# Mutations in a nanobody designed against an Isoptericola peptide-binding chaperone

The target was T3SS (YopN, CesT) and YbjN peptide-binding chaperone 1 from Isoptericola sp. b441, or possibly one domain of it.

Target sequence: MNDDPRETTMGQTHDERSQAAVPRPRRTATWQELESDLAGFPVQTGRPGDRLCDEVPADVANPPSPEPEPPLAIMPADRDALARLVHDVVREQTGTDPTIDDDGDIALTHLSQPVWVRARHDQPAVEIFARIAHDVYSRRQAAVEIGLLNRDRTWVRWVLRDRAVWQQLTLPGAPFAPAVLTAMLTVFMETIDETRDDLTLRLGATVA

The site was largely nonpolar. It included a target strand bearing Thr170, Leu171 and Pro172, a helix bearing Ala179, Val180, Ala183 and Met184, and loop residues such as Arg27, Pro71, Trp155 and Pro175. The binder was a nanobody (VHH) of 112 residues.

Starting binder sequence: EVQLVESGGGLVQAGGSLRLSCVASGIDVDKNWMAWYRQPPGNERDWVATIVMEYILYADSVKGRFTVSRDNAKNTLYLQMNSLEPEDTATYYCWDFQEDIWGQGTLVTVSS

Structure prediction before any mutation:
Amino acid sequence: MNDDPRETTMGQTHDERSQAAVPRPRRTATWQELESDLAGFPVQTGRPGDRLCDEVPADVANPPSPEPEPPLAIMPADRDALARLVHDVVREQTGTDPTIDDDGDIALTHLSQPVWVRARHDQPAVEIFARIAHDVYSRRQAAVEIGLLNRDRTWVRWVLRDRAVWQQLTLPGAPFAPAVLTAMLTVFMETIDETRDDLTLRLGATVA
Amino acid sequence: EVQLVESGGGLVQAGGSLRLSCVASGIDVDKNWMAWYRQPPGNERDWVATIVMEYILYADSVKGRFTVSRDNAKNTLYLQMNSLEPEDTATYYCWDFQEDIWGQGTLVTVSS
């Protein structure tokens, strides 16, 4: 095991962190602070104690609307609730119960390589991540290629860690929107299809 | 440097309307997970709405009364608030999830 991506995946944002430049309220709450805030304002949930954004039946709430309903948004009660919501989306999208590895991450396979999905422990967020290339010869060339990809792609980011290139996508988990995760999983997997082999070849590295 | 600047807050009677703006620099509002939060006086921040891709999500307490939109040419996020109630009194903040950057906030006061 050269690299544990789950250990190095993205505890690091450079936003140290962001408060240095703009006065603002405190950073996004931890799970503990979020739990306190939710106690006073019940919001949409999809699990016991949770309420969906559009859950109210038409005969109880309002006359039927001809407009499309907004997508479901669910406020998870804690990290474990978020993890169950993520698990449900992945199960529904793949048609089978996803494998959970020893770190508690959902393990998927795409294009003959692993892809992981996790609910973060330190903040209410979901991560999708995969190793794209390893044994990168030139760190400087990797930084250039990664810079071009990060400039040209919207939702997916690439980072170099210990001569391996990682592809990652992070999204908020509170509120959690199943339709958004479904869309982001598709974006993530298609991005592997579109970029992995060319990037690896350009870097003279080993795929996956 | 990433900055978010909210404006449009003020004093309004119950039942009235306001439109808040959040002007972004250093990021593109259509390529980020953007949200509105509010902090009532003496209380914690509450989620109001999120916009990402084509999806717009609302808290139950504002659904049907508040509308989020964006103008990509002006790199600006809007919050249209209608049918305002005294309980909507708060400082309203826009937030960028990716950079974890908040604006300075704009105060909305709804009088009875």

All structures and effects on binding described here were computational predictions, plausible but never measured. Residues were numbered sequentially along each chain, not by an antibody scheme. Each variant was made from and compared with the template, meaning the best design up to that point.

## W33F

Binder Trp33, in CDR1, lay against target Trp155, Leu171, Pro172, Val180 and Met184. After W33F, the binder was predicted to gain affinity over the starting design, and the variant became the template. Phe33 reached the same residues from a shifted pose. The smaller ring, which lacks the polar indole nitrogen, may have fitted this hydrophobic patch more comfortably.

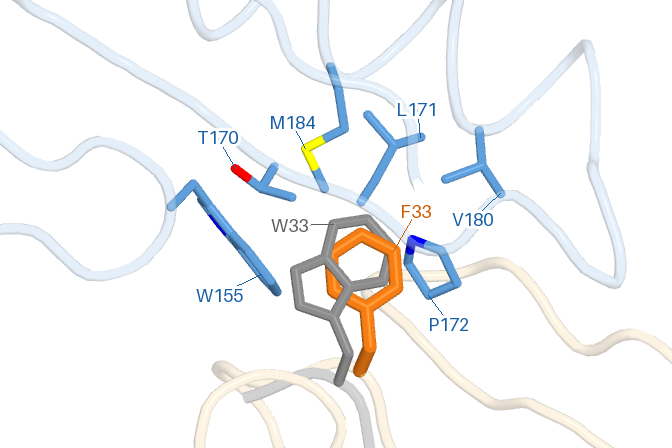
W33F is shown with the old side chain in gray, the new one in orange and target residues, including Trp155, Pro172 and Met184, in blue. These views use one predicted model apiece and draw its polar contacts as dashes; the description keeps to bonds found in a majority of the models.

## F97L

Binder Phe97, in CDR3, rested on target Ala125, Thr170, Leu171 and Pro172. The predicted affinity of F97L marked a steep decline from the template, which was retained. Leu97 kept these contacts except Ala125, but the pose shifted. Despite some new contacts elsewhere, binder Val52 lost target Trp155, and binder Tyr55 lost target Ala179 and Val180. Hydrophobicity alone apparently could not replace a broad, flat ring.

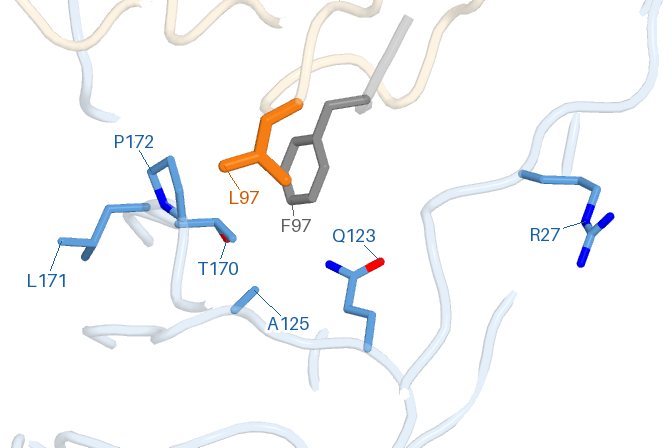
F97L is shown with target Ala125, Thr170, Leu171 and Pro172.

## I56P

Binder Ile56, in CDR2, only grazed target Pro71. With I56P, predicted binding stayed about level, and the mutation was not carried forward. Pro56 brushed target Pro70 and Pro71, while a shift in pose separated binder Phe33 from target Val180. Neither side chain at position 56 seemed to contribute much to the interface.

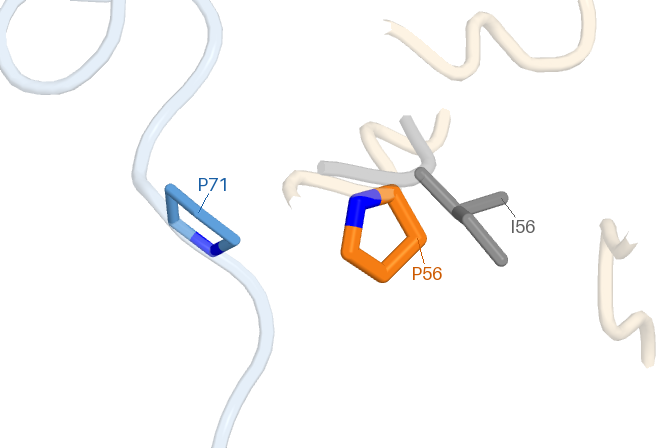
I56P is shown beside target Pro71.

## F97D

F97D put an acidic side chain in place of the CDR3 ring that covered target Ala125 and Thr170 through Pro172. After this mutation, the binder showed a large loss in predicted affinity, and Phe97 stayed. The variant could not be placed reliably on the target, so its contacts were unknown. Losing the ring and bringing a charge to a mostly nonpolar surface were both plausible costs.

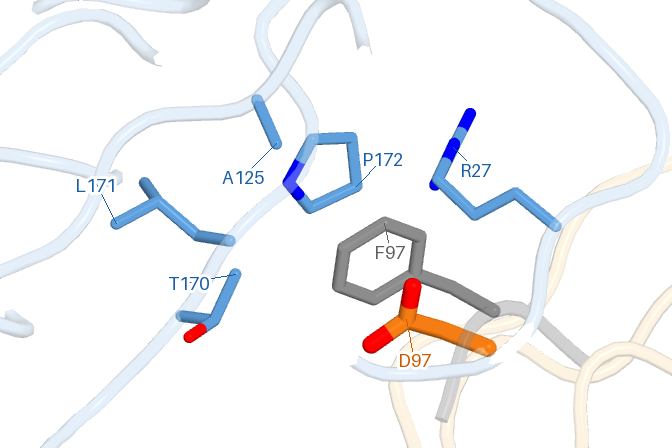
F97D is laid onto the earlier design's pose, with target Ala125, Thr170, Leu171 and Pro172.

## L57D

Binder Leu57, in CDR2, contacted target Pro71 and Ala177. The computed affinity of L57D fell far below that of the template, and the variant was dropped. No dependable binding arrangement emerged. Proline and alanine side chains offer no hydrogen bonds to a carboxylate, so aspartate probably could not recover the cost of shedding water there.

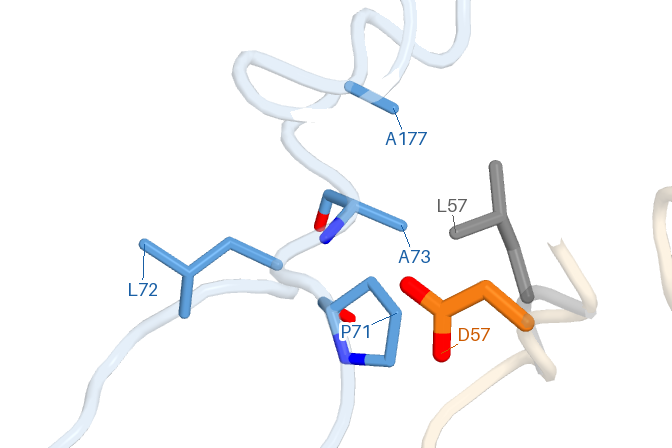
L57D is laid onto the earlier design's pose, with target Pro71, Leu72, Ala73 and Ala177.

## F97N

F97N substituted a neutral amide for the binder ring lying on target Ala125, Thr170, Leu171 and Pro172. Predicted binding went down sharply, and the template was unchanged. The position of the binder was too uncertain to assign contacts. Since asparagine is uncharged, loss of the aromatic surface was the simplest explanation common to this variant, F97D and F97L.

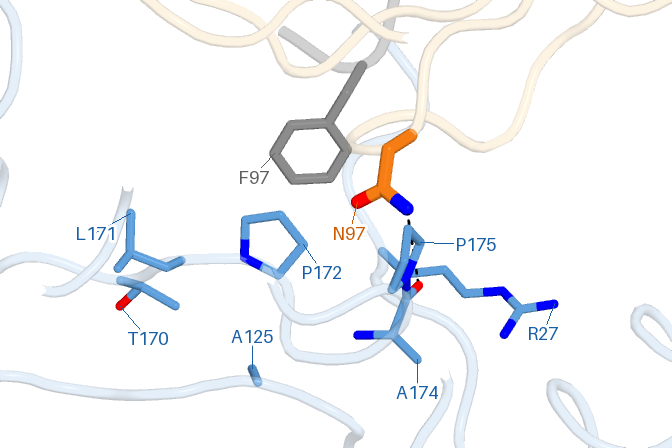
F97N is shown with target Ala125, Thr170, Leu171 and Pro172.

## F33N

In the template, CDR1 Phe33 occupied the patch formed by target Trp155, Leu171, Pro172, Val180 and Met184. After F33N, the binder was expected to have much lower affinity, so phenylalanine was kept. Asn33 gave up that packing for a hydrogen bond to the backbone of target Thr170.

In the shifted pose, binder Lys31 gained hydrogen bonds to the backbone of target Arg151 and Trp155, while binder Val52, Tyr55 and Leu57 lost target Trp155, Ala179 and Ala177, respectively. The new polar bonds apparently did not compensate for the lost hydrophobic contact.

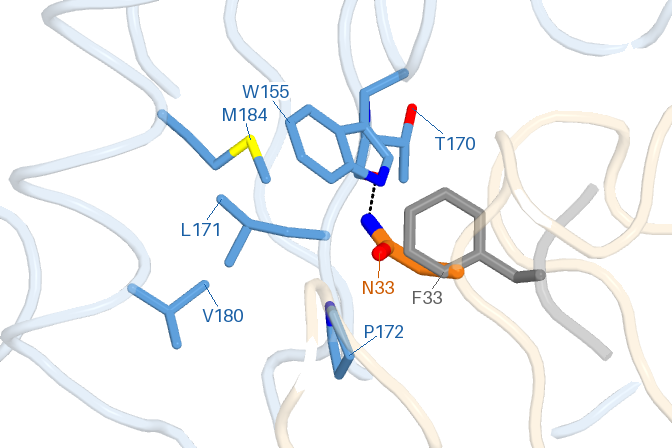
F33N is shown with target Trp155, Thr170, Pro172 and Val180.

## D100I

Binder Asp100, in CDR3, leaned on target Arg27 and hydrogen-bonded to its backbone. The modelled affinity of D100I represented a decline from the template, and the mutation was discarded. The binder adopted a different pose, with Ile100 against target Gln123. A branched, nonpolar side chain may have been poorly suited to this polar part of the site.

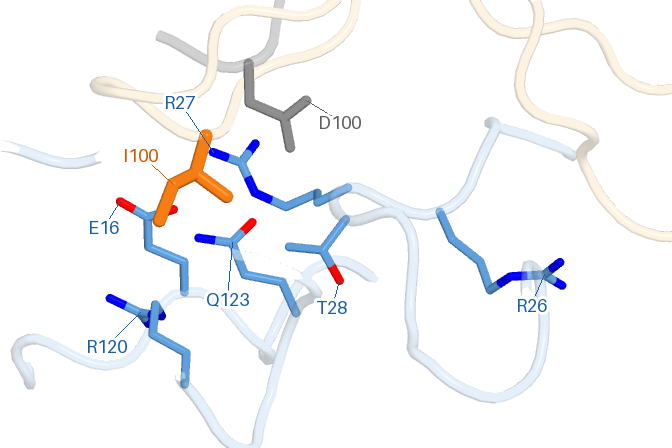
D100I is shown with target Arg26, Arg27, Thr28 and Gln123.

## Y55F

Binder Tyr55, in CDR2, touched target Pro71 and the helix residues Ala179, Val180 and Ala183. With Y55F, predicted binding went up, and W33F+Y55F became the template. The pose shifted, and Phe55 kept the helix contacts but no longer lay against Pro71. These nonpolar side chains offered no partner for a hydroxyl, so removing it probably made the ring easier to bury.

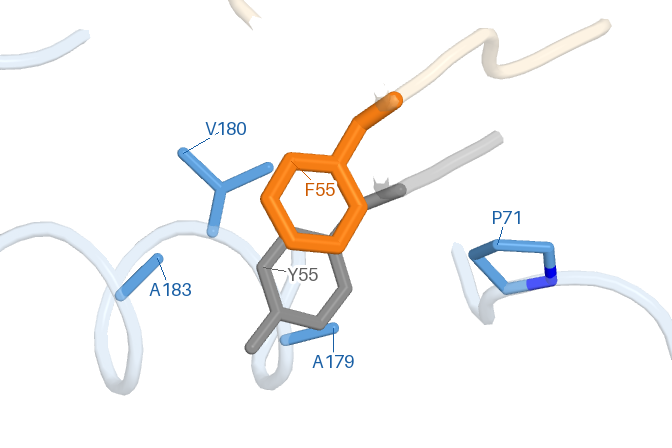
Y55F is shown with target Pro71, Ala179, Val180 and Ala183.

## V52H

Binder Val52, in CDR2, sat against target Trp155 and Val180. After V52H, the binder showed a severe loss in computed affinity relative to the template, and valine was retained. No trustworthy pose was obtained. The larger, more polar imidazole may not have fitted the hydrophobic space that valine occupied.

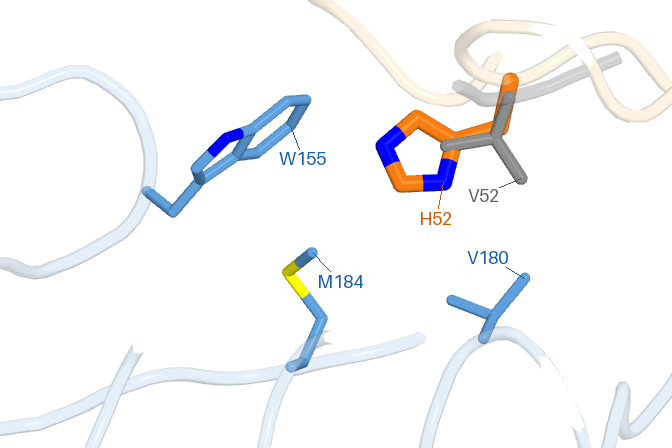
V52H is shown with target Trp155, Val180 and Met184.

## N32H

Binder Asn32, in CDR1, made only marginal contact with target Trp155. The predicted affinity of N32H showed no real departure from the template, which remained in use. His32 was just as loosely associated with Trp155, consistent with a position at the margin of the interface.

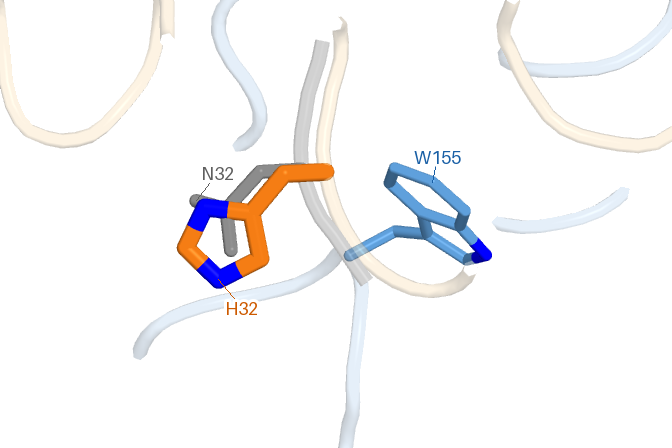
N32H is shown beside target Trp155.

## D100N

In the W33F+Y55F template, CDR3 Asp100 still rested against target Arg27. With D100N, modelled binding held roughly steady, and the mutation was not adopted. The pose shifted, leaving Asn100 in faint contact with target Ala29. This suggested that neither the negative charge nor this residue's packing against Arg27 was essential.

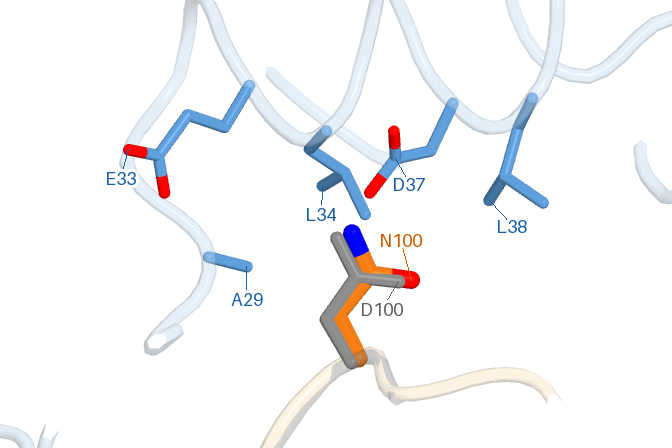
D100N is shown with the old binder laid onto the new pose, near target Ala29, Glu33 and Asp37.

## T50V

Binder Thr50, in CDR2, scarcely reached target Pro175. After T50V, the binder was predicted to lose affinity relative to the template, so threonine stayed. Val50 packed against Pro175, and the shifted pose brought binder Phe97 onto target Arg24. These added contacts did not explain the decline.

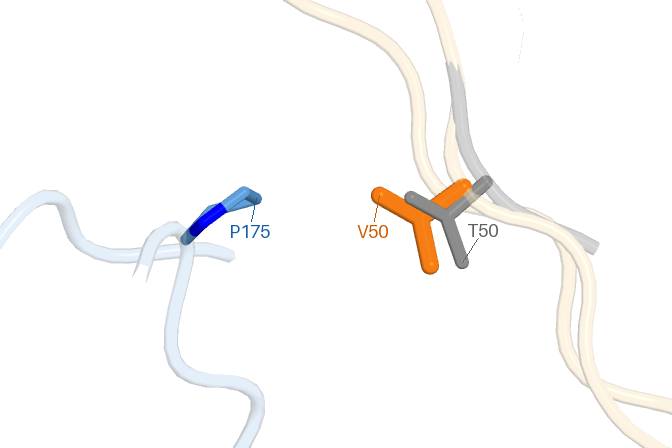
T50V is shown with the old binder laid onto the new pose, beside target Pro175.

## F33Y

F33Y added a hydroxyl to the CDR1 ring that contacted target Trp155, Leu171, Pro172, Val180 and Met184. The computed affinity was on a par with the template, and Phe33 was retained. In a shifted pose, Tyr33 packed only against Pro172, which binder Trp95 now also reached. This alternative aromatic packing may have offset the lost contacts.

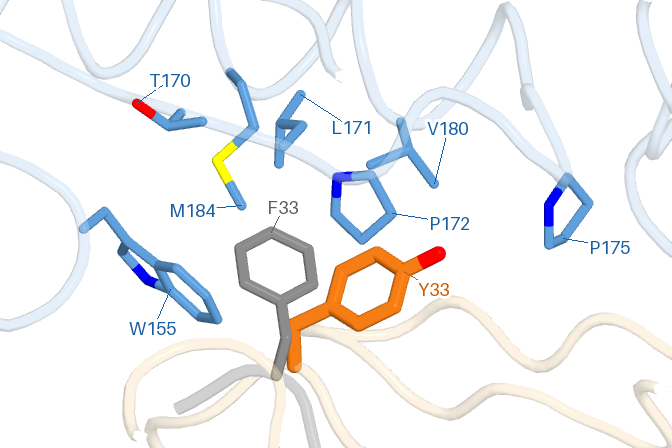
F33Y is shown with target Trp155, Pro172, Val180 and Met184.

## F55L

Binder Phe55, in CDR2, spanned target Ala179, Val180 and Ala183. With F55L, predicted binding went down, and the template stood. The pose shifted, and Leu55 held Ala179 and Val180 but not Ala183. Leucine probably lacked the reach to cover a full turn of the helix, as both aromatic residues had done.

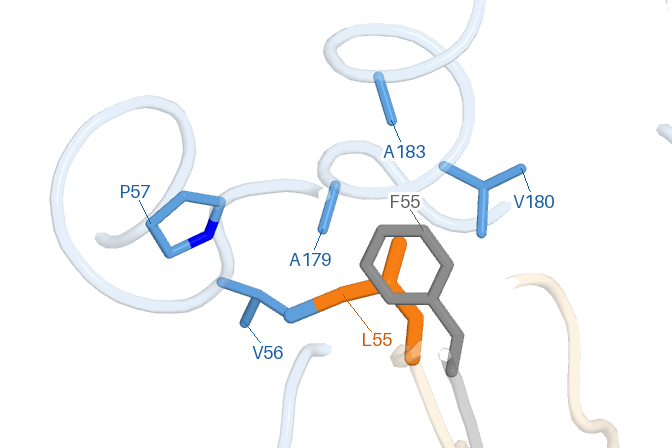
F55L is shown with target Ala179, Val180 and Ala183.

## N32F

N32F placed a hydrophobic ring at the CDR1 position where asparagine skimmed target Trp155. After this mutation, the binder showed lower predicted affinity than the template, and the variant was set aside. Phe32 likewise made little contact with Trp155. The contacts gave no clear reason why phenylalanine fared worse when histidine had been tolerated.

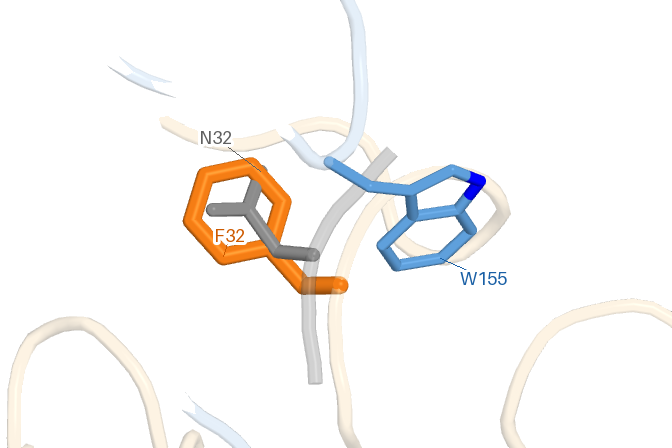
N32F is shown beside target Trp155.

## F97W

F97W enlarged the CDR3 ring that rested on target Ala125, Thr170, Leu171 and Pro172. The expected affinity did not depart appreciably from the template, which kept Phe97. Trp97 preserved the contacts from Thr170 through Pro172 and exchanged Ala125 for target Thr28. As the pose shifted, binder Tyr58 met target Pro70, and binder Asp60 formed a hydrogen bond with target Gln44. Alongside the leucine, aspartate and asparagine variants, this pointed to a need for an aromatic ring.

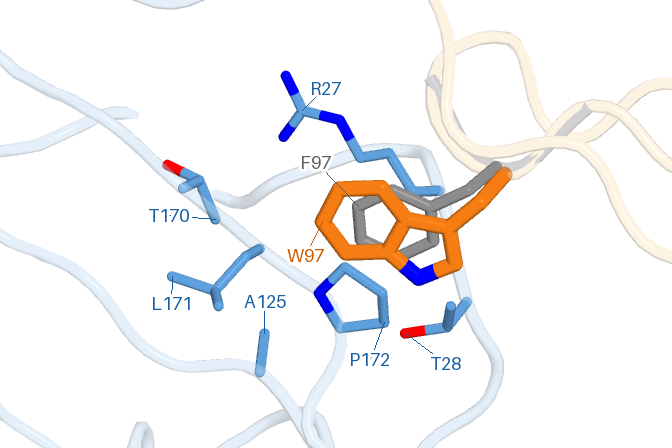
F97W is shown with the old binder laid onto the new pose, near target Thr28, Thr170, Leu171 and Pro172.

## D100R

D100R reversed the charge of the CDR3 residue lying against target Arg27. Predicted binding stayed about where it was, and Asp100 was kept. Arg100 still packed against Arg27 and added a hydrogen bond to target Gln123. Acidic, neutral and basic polar residues had thus performed alike, while isoleucine lagged, suggesting that polarity mattered more than charge.

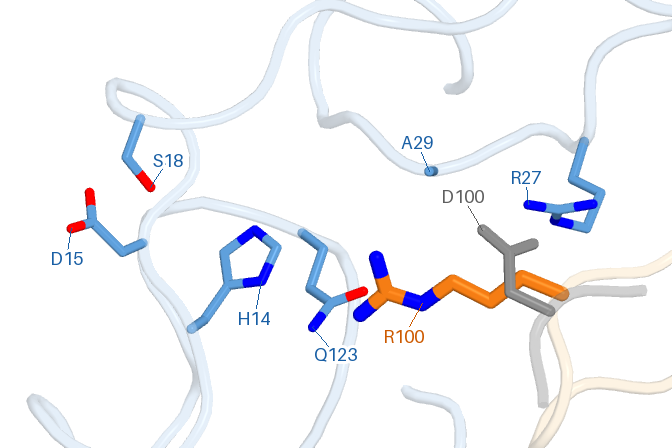
D100R is shown with target Arg27, Ala29 and Gln123.

## W33F+Y55F

The best design overall carried W33F+Y55F and was predicted to bind far better than the starting nanobody, with a confidently modelled interface.

Final binder sequence: EVQLVESGGGLVQAGGSLRLSCVASGIDVDKNFMAWYRQPPGNERDWVATIVMEFILYADSVKGRFTVSRDNAKNTLYLQMNSLEPEDTATYYCWDFQEDIWGQGTLVTVSS

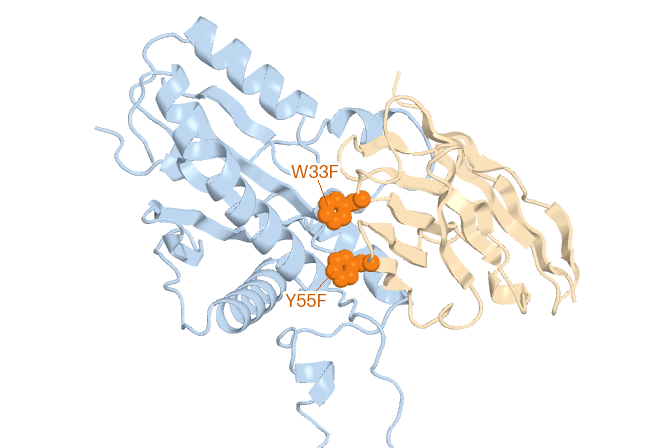
The whole final complex is shown with the target in pale blue, the binder in pale orange and the side chains changed by W33F+Y55F as orange spheres.

## What the target wanted from a binder

The predictions favored aromatic rings at binder positions 33, 55 and 97. At position 33, facing target Trp155, Pro172 and their neighbors, phenylalanine surpassed tryptophan, and tyrosine did about as well as phenylalanine. At position 55, on the target helix from Ala179 to Ala183, phenylalanine was preferred to both tyrosine and leucine. Position 97, over target Thr170 through Pro172, accepted phenylalanine or tryptophan.

Around these rings, the predictions favored keeping the aliphatic binder residues Val52 and Leu57, although each was compared with only one alternative. They also favored threonine over valine at position 50, asparagine or histidine at 32, and a polar residue of any charge at 100. Binder Trp47 and Met53 supplied further hydrophobic contact but were never varied.

The changes most strongly disfavored were small polar residues at 33 or 97, leucine at 97, histidine at 52 and aspartate at 57. Adding hydrophobicity at 32, 50 or 100 also lowered predicted affinity. Overall, the predictions favored well-fitted nonpolar side chains at the center of the site and polar ones at its edge.